# Side-chain changes at the interface of a helical minibinder

The target was the gamma-butyrobetaine hydroxylase-like N-terminal domain-containing protein from Pseudomonadota.

Target sequence: MTQPPLRLRNSARDGWLMLEWADGAVSRIDHARLRAACPCAQCRAQRLRGRIVAAEQGVRLRDIRLQGYGVQLLFDDGHERGIYPWSYLRDEL

Starting minibinder sequence: SPAEELANALFDEVKAKKNYVFNITMAHPKLSLDEKDAVVDEIEDLFMGFVDVLRDNPEDMDKMRAAAEEVLAKFQEIADKVKAA

Co-folded model of the target and the binder:
């Protein structure tokens, strides 16, 4: 199981989320990329059907809800169902 | 803490079962797109309800276990219906 990051920093102005991992690695992921890669079942189904999920570059996180297993990301477009495991953020994005 | 470790383990177990139901649903040869979407919506709603229990009860291990047992049973019922379709 991937450990939680040591730090999580969010920039609403610049539209990115930054995660600092225990081994010193750093992930910097645009909010638009997070939105397009939402792992909820509805978004996964759309991607499997070959539909291009394009997020607007101006989309922003409205809220971030941390847990031991990962983080729920709530977007200002009303999309709230994405639970992002730490391994997904580190290894897939 | 033991409660945090339990929550993480139950999250993984419940997510794995949801993924199983998702996979057999999406691969089903006879279900319509609308029927597949209905299953996808249902399993996601159930999953979110379970995650809410973990978030809202971070030290109540009995409640975490009960919520996981309930959602896993619902996922199995849905899986059985999908297989029979």
């Amino acid at each position: 199981m991937t450990q939680p990051p040591l730090r999580l920093r969010n920039s609403a102005r610049d539209g990115w989320l930054m995660l600092e991992w225990a081994d010193g690695a750093v992930s910097r992921i645009d909010h638009a990329r997070l939105r397009a890669a939402c792992p909820c079942a509805q978004c996964r189904a759309q991607r499997l059907r070959g539909r291009i999920v394009a997020a607007e570059q101006g989309v922003r996180l409205r809220d971030i809800r941390l847990q031991g297993y990962g983080v729920q990301l709530l977007f200002d477009d009303g999309h709230e169902r994405g639970i992002y495991p730490w391994s997904y953020l580190r290894d897939e994005l | 803490s033991p409660a945090e470790e339990l929550a993480n383990a139950l999250f993984d177990e419940v997510k794995a079962k949801k993924n199983y139901v998702f996979n057999i649903t999406m691969a089903h040869p006879k279900l319509s797109l609308d029927e597949k979407d209905a299953v996808v919506d249902e399993i996601e709603d159930l999953f979110m309800g379970f995650v809410d229990v973990l978030r809202d009860n971070p030290e109540d291990m009995d409640k975490m276990r009960a919520a996981a047992e309930e959602v896993l049973a619902k996922f199995q019922e849905i899986a059985d219906k999908v297989k029979a379709a």

Every structure and effect reported here was predicted by computation, and none was measured.

## The aromatic contacts and the target helix

The first variant combined F11W, N19Q, F22Y and R55W. In the starting design, the initial parent, F11 lay against target Y69 and I83, N19 hydrogen-bonded to target R44, F22 covered target A41, R44, A45 and L48, and R55 met target Q67 near R65. Predicted affinity fell sharply relative to the parent. No reliable complex emerged to explain why, although the larger side chains may have crowded the interface.

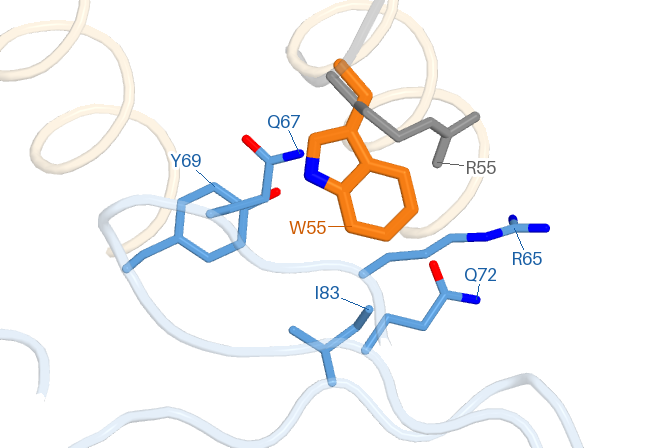
R55W on the parent's pose near target R65, Q67, Y69, Q72 and I83, with the old side chain gray, the new one orange and target residues blue. Throughout, dashed lines are the polar contacts of just the one model drawn; the description keeps to bonds found in a majority of the models.

E35Q, A38K, V40F and E44Q altered the binder's second helix. E35 and A38 had no lasting contacts, V40 touched target A41 and Q42, and E44 sat among target C40, Q42 and R81 while hydrogen-bonding to the A41 backbone. Judged against the parent, the set conferred greatly diminished predicted binding. The binder could not be placed with confidence, leaving the cause unresolved.

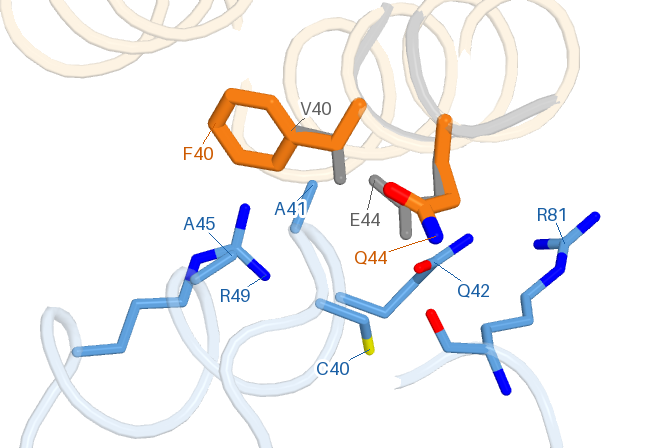
E44Q and V40F on the parent's pose, beside target C40, A41, Q42 and R81.

The next variant carried A7I, N8F, N23L and L33V. N8 had rested on target G68 and Y69, hydrogen-bonding to the latter's backbone, while A7, N23 and L33 grazed target Y69, R44 and R49, respectively. The changes made for an essentially unchanged binder in the prediction. I7 and F8 both met target Y69, and F8 also touched target M1 and G68, so added nonpolar contact may have offset the lost hydrogen bond. The parent was retained.

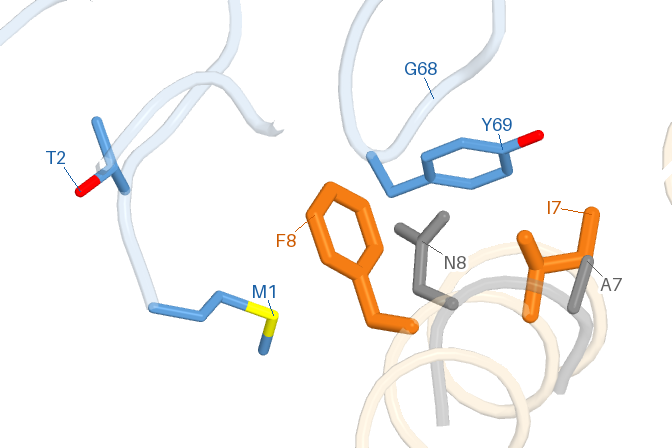
N8F and A7I with target M1, T2, G68 and Y69.

A7Y, D41L, E44I and R55W were introduced together. A7 had skirted target Y69, D41 and E44 had hydrogen-bonded to target Q42 and the A41 backbone, respectively, and R55 had touched target Q67. Predicted binding was severely impaired. No dependable structure resulted, but leucine and isoleucine side chains cannot form hydrogen bonds, which may have contributed.

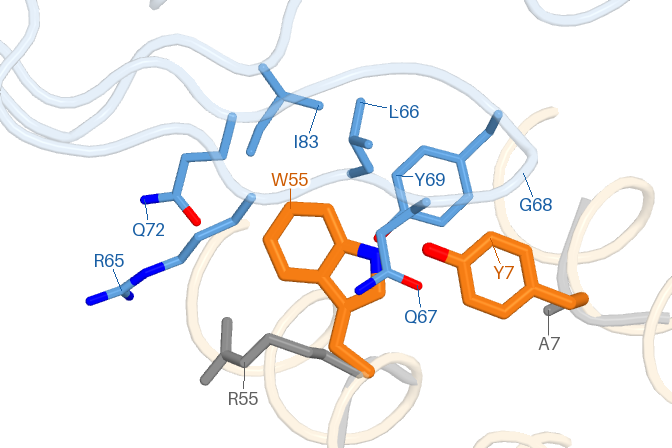
R55W and A7Y on the parent's pose, near target R65, Q67, Y69 and Q72.

In the variant bearing N8R, F22A, L33T and F47S, the replaced residues had touched target G68 and Y69, the target helix from A41 to L48, target R49 (faintly) and target I83, in that order. The modelled interface bound about as well as before, and the parent stood. R8 met target M1, G68 and Y69, while A22 and S47 gave up most or all of the rings' contacts. Compensation may have come from N23, now hydrogen-bonded to target R44 in place of N19, and from M26, which reached target R49.

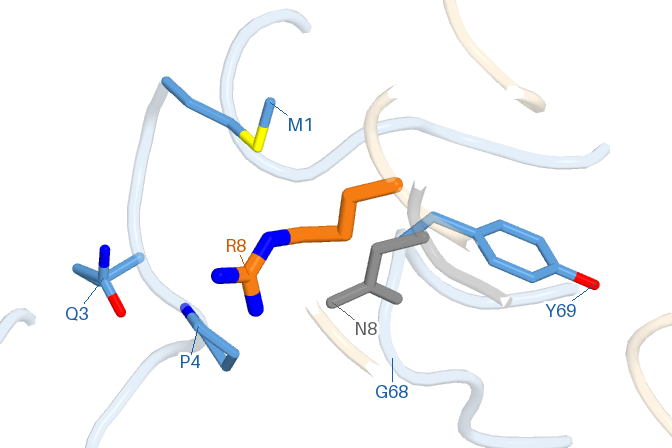
N8R with target M1, Q3, P4, G68 and Y69.

## The surface around target A41 and R81

N8T, D41E and M48H followed. N8 had hydrogen-bonded to the target Y69 backbone and D41 to target Q42, while M48 had lain across target R81 and I83. Predicted affinity rose, and this variant became the parent. T8 touched target M1 and Y69, E41 only brushed target Q42, and H48 kept methionine's contacts while hydrogen-bonding to the target R81 backbone. Binder V51 also settled against target I83. A closer fit near that strand may have helped, though no single change could be credited.

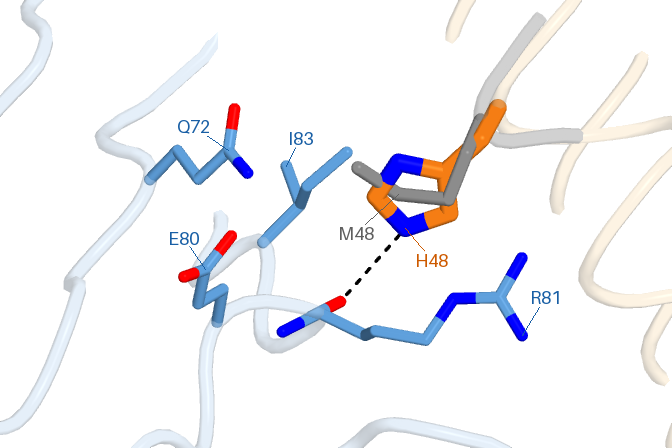
M48H with target Q72, E80, R81 and I83.

The new parent received M26E, E44Q and H48M. M26 had contacted target A45 and L48, and E44 and H48 had hydrogen-bonded to the target backbone at A41 and R81, respectively. Together the changes conferred no appreciable difference in predicted binding and were not kept. E26 added a salt bridge to target R49, and Q44 bonded to the backbones of both target A41 and R81, perhaps making up for the bond lost with histidine.

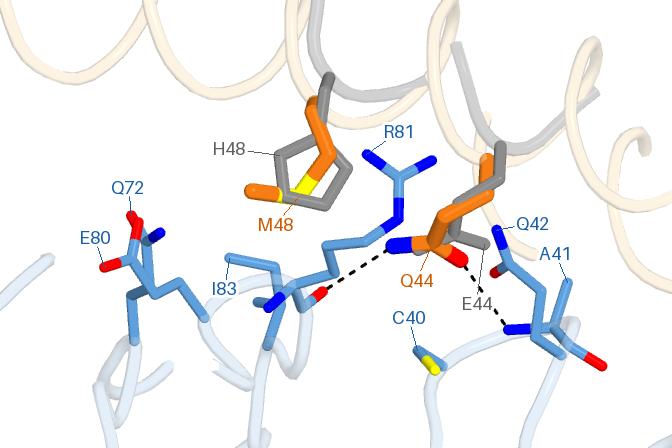
E44Q and H48M with target C40, A41, Q42, R81 and I83.

F11M, D45Q and H48K replaced, respectively, a ring resting on target Y69, I83 and P85, an acid paired with target R81, and the histidine bonded to that arginine's backbone. They made for a much worse predicted binder, with no trustworthy placement on the target. Removing an acid and adding a lysine beside an arginine was plausibly unfavorable, as was losing the ring.

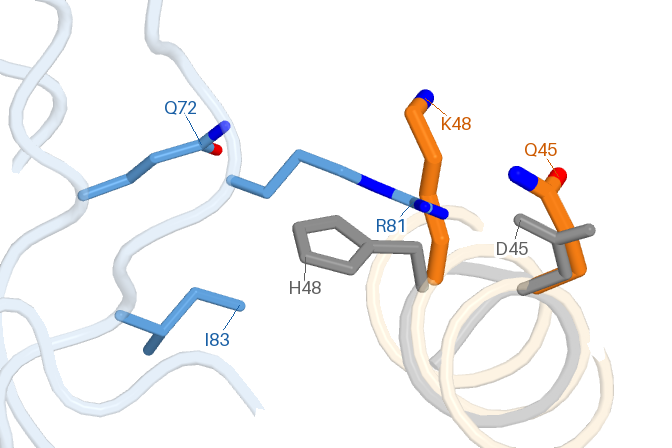
H48K and D45Q on the parent's pose, near target Q72, R81 and I83.

Another variant joined N23D, V40F, E44D and H48M. N23 had scarcely reached target R44, V40 had touched target A41 and Q42, and E44 and H48 had held the target backbone at A41 and R81. Predicted binding was improved, and the variant became the parent. D23 formed a salt bridge with target R44, which lost its hydrogen bond to binder N19. F40 extended to target A45, D44 bonded to the backbones of target A41 and Q42, and M48 rested on target R81. Binder E41 and I43 gained contact with target Q42 and A41, respectively. Backbone amides at the start of a helix suit a carboxylate, and the shorter aspartate may have drawn the helices together, although its effect was not isolated.

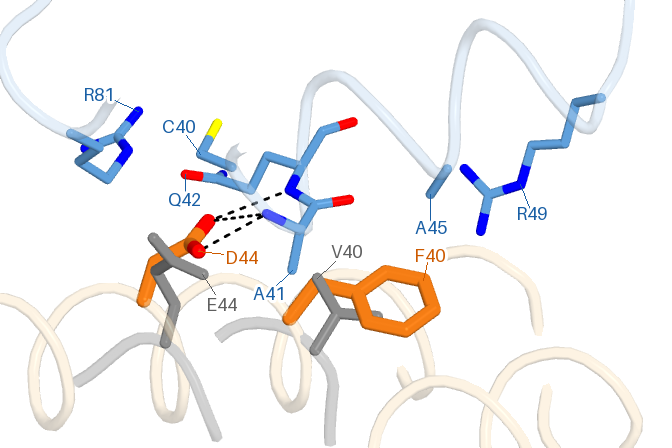
E44D and V40F with target C40, A41, Q42, A45 and R81.

## The target's nonpolar patches and their edges

F11Y, L33I, F47V and D52L came next. F11 had spanned target Y69, I83 and P85, L33 had touched target R49, F47 had met target I83, and D52 had grazed target Q72. The interface was predicted to bind less well than the parent's. Y11 kept target Y69 and I83, but both it and binder K15 lost target P85. I33 made only marginal contact, and V47 and L52 none that persisted. Thinner packing probably outweighed the new contacts of M48 with target Q72 and I83.

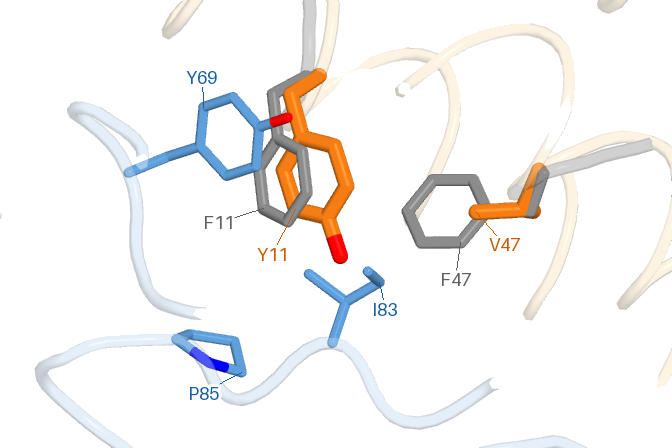
F11Y and F47V with target Y69, I83 and P85.

M26E, F40Y and D44E all faced the target helix, where M26 had covered target A45, L48 and R49, F40 had covered target A41, Q42 and A45, and D44 had bonded to the backbone. Computed affinity fell relative to the parent. E26 traded its packing for a salt bridge to target R49, Y40 lost target Q42, and E44 kept the backbone bond to target A41 but not to Q42. The new charge pair apparently did not repay the looser fit.

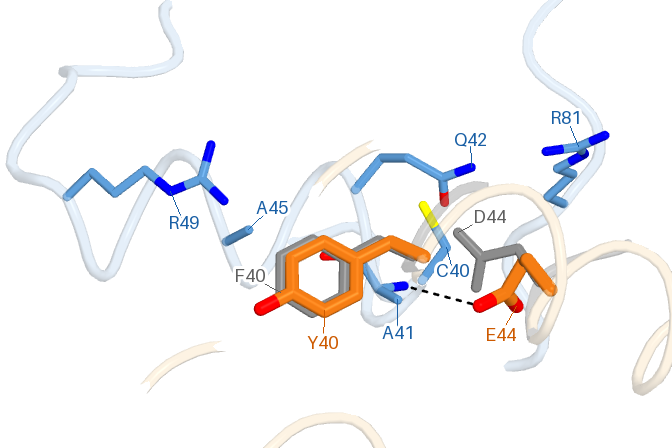
D44E and F40Y with target C40, A41, Q42, A45 and R81.

F11L, K15R, D44E and D52E were then combined. F11 and K15 had shared target P85, D44 had held the start of the target helix, and D52 had lain at the edge of target Q72. Judged against the parent, the set conferred far weaker predicted binding. R15 still reached target P85, but L11 retained only target Y69, E52 had no stable partner, and E44 again lacked the target Q42 backbone bond. Weakening two separate patches at once may explain the size of the loss.

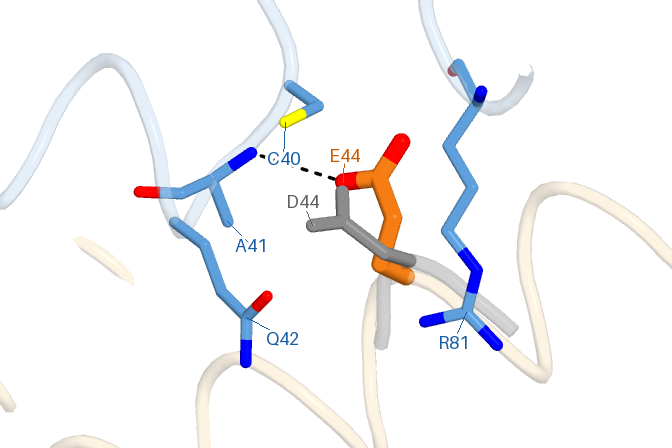
D44E with target C40, A41, Q42 and R81.

The following variant comprised F22W, M26K, K36Q and M48R. F22 and M26 had lain along the target helix, K36 had brushed target R49, and M48 had leaned on target R81. The result was a worse binder in the prediction. W22 kept its packing and hydrogen-bonded to the target A41 backbone, and Q36 bonded to target R49, but K26 and R48 made only glancing contact. Exchanging methionines for positive charges beside target arginines likely cost more than the new bonds supplied.

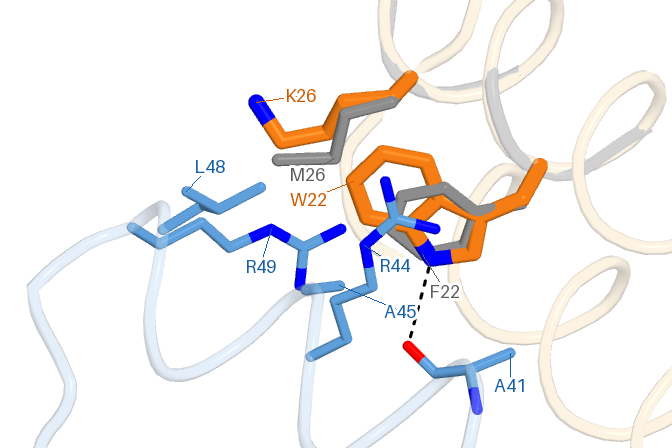
F22W and M26K with target A41, R44, A45, L48 and R49.

## The target arginines and neighboring surfaces

T8L, E41H, D45Q and M48R were tested as a group. T8 had lightly touched target M1 and Y69, E41 had met target Q42, and target R81 had contacted M48 and, weakly, D45. Predicted binding was greatly impaired, and the complex was too uncertain to interpret. As with D45Q and H48K earlier, a more positive surface opposite target R81 was a possible cause.

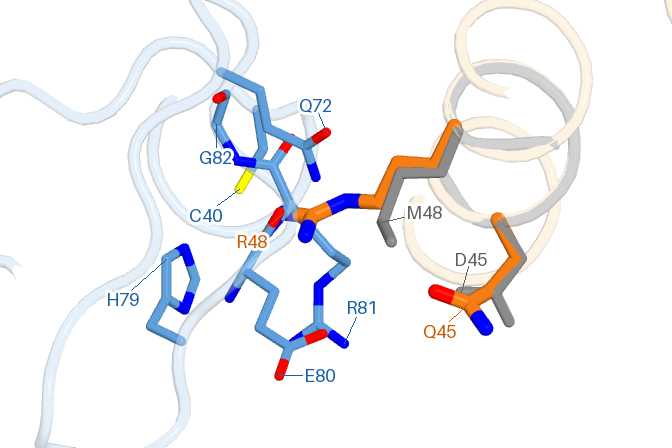
M48R and D45Q on the parent's pose, near target C40, Q72, E80 and R81.

F11E, N19R, D23P and D52E affected the ring on target Y69, I83 and P85, a slight contact with target R44, the salt bridge to that arginine, and a slight contact with target Q72. The modelled interface bound far worse and had no well-defined geometry. Charge on a nonpolar patch, a proline within the binder's first helix and repulsion from target R44 could each have contributed.

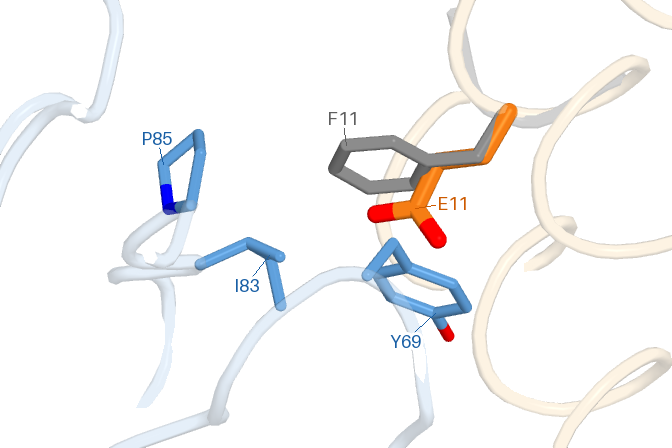
F11E on the parent's pose, with target Y69, I83 and P85.

N19D, L33E and F40D placed acids where N19 had grazed target R44, L33 had rested on target R49, and F40 had covered target A41, Q42 and A45. Predicted affinity fell steeply, and no reliable arrangement was found. Despite the nearby arginines, a carboxylate was probably a poor substitute for a ring over the target's alanines.

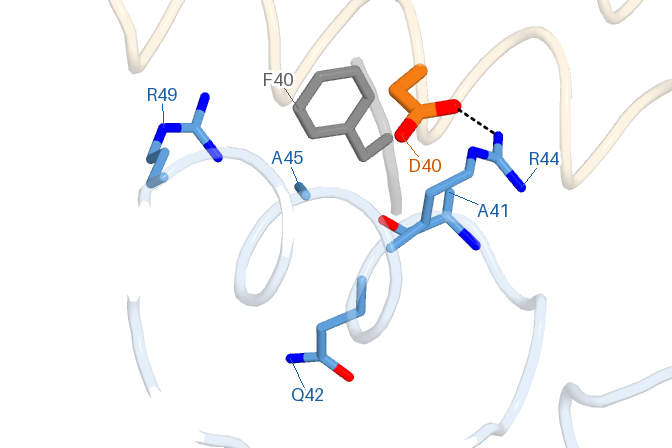
F40D with target A41, Q42, R44, A45 and R49.

F11V, D44F and D52S changed the residues that had, respectively, spanned target Y69, I83 and P85, bonded to the target A41 and Q42 backbones, and skimmed target Q72. Compared with the parent, they conferred much poorer predicted binding. The new contacts could not be established, but valine has less reach than phenylalanine, and a phenyl ring cannot reproduce aspartate's hydrogen bonds, so both patches may have suffered.

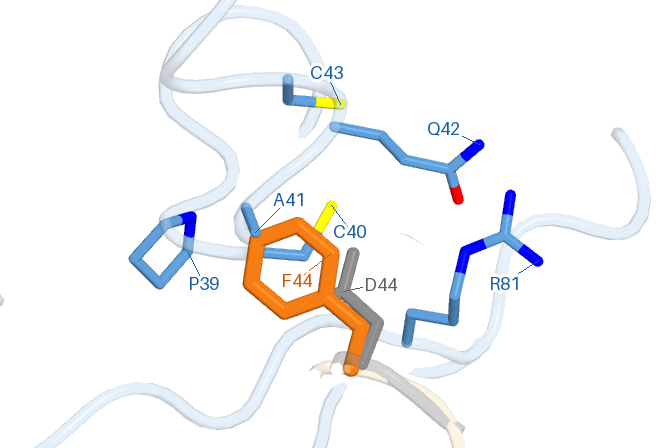
D44F on the parent's pose, among target C40, A41, Q42 and R81.

## The interface as a whole

The best design was the variant formed by N23D, V40F, E44D and H48M. It differed from the start by N8T, N23D, V40F, D41E and E44D, position 48 having returned to methionine. It was predicted to bind far better than the starting design, with a confidently modelled interface.

Final sequence: SPAEELATALFDEVKAKKNYVFDITMAHPKLSLDEKDAVFEEIDDLFMGFVDVLRDNPEDMDKMRAAAEEVLAKFQEIADKVKAA

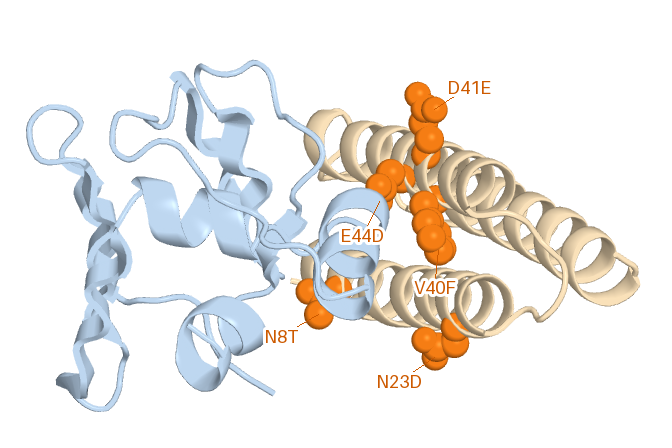
The final complex, with the target pale blue, the binder pale orange and side chains that differ from the start as orange spheres.

At the target helix, the predictions favored a short hydrogen-bond acceptor surrounded by nonpolar packing. Binder D44 engaged the backbones of target A41 and Q42, while F22, M26, F40 and I43 covered the face formed by target A41, A45 and L48. At the rim, the acids D23 and D37 paired with target R44 and R49. On the second patch, the predictions favored phenylalanine at binder position 11 against target Y69, I83 and P85, supported by binder K15, F47, V51 and L54. Methionine or histidine suited position 48, beside target R81. Position 8 accepted varied side chains, and one variant lost both F22 and F47 at little net cost.

The predictions disfavored every variant that replaced binder F11, put a nonpolar residue at 44, restored glutamate there once aspartate was present, placed an acid at 40 or a positive charge at 48, or carried D45Q or R55W. Because changes always came in groups, these preferences remained inferences. Overall, added salt bridges and hydrogen bonds accompanied better predicted binding only when the neighboring packing was preserved.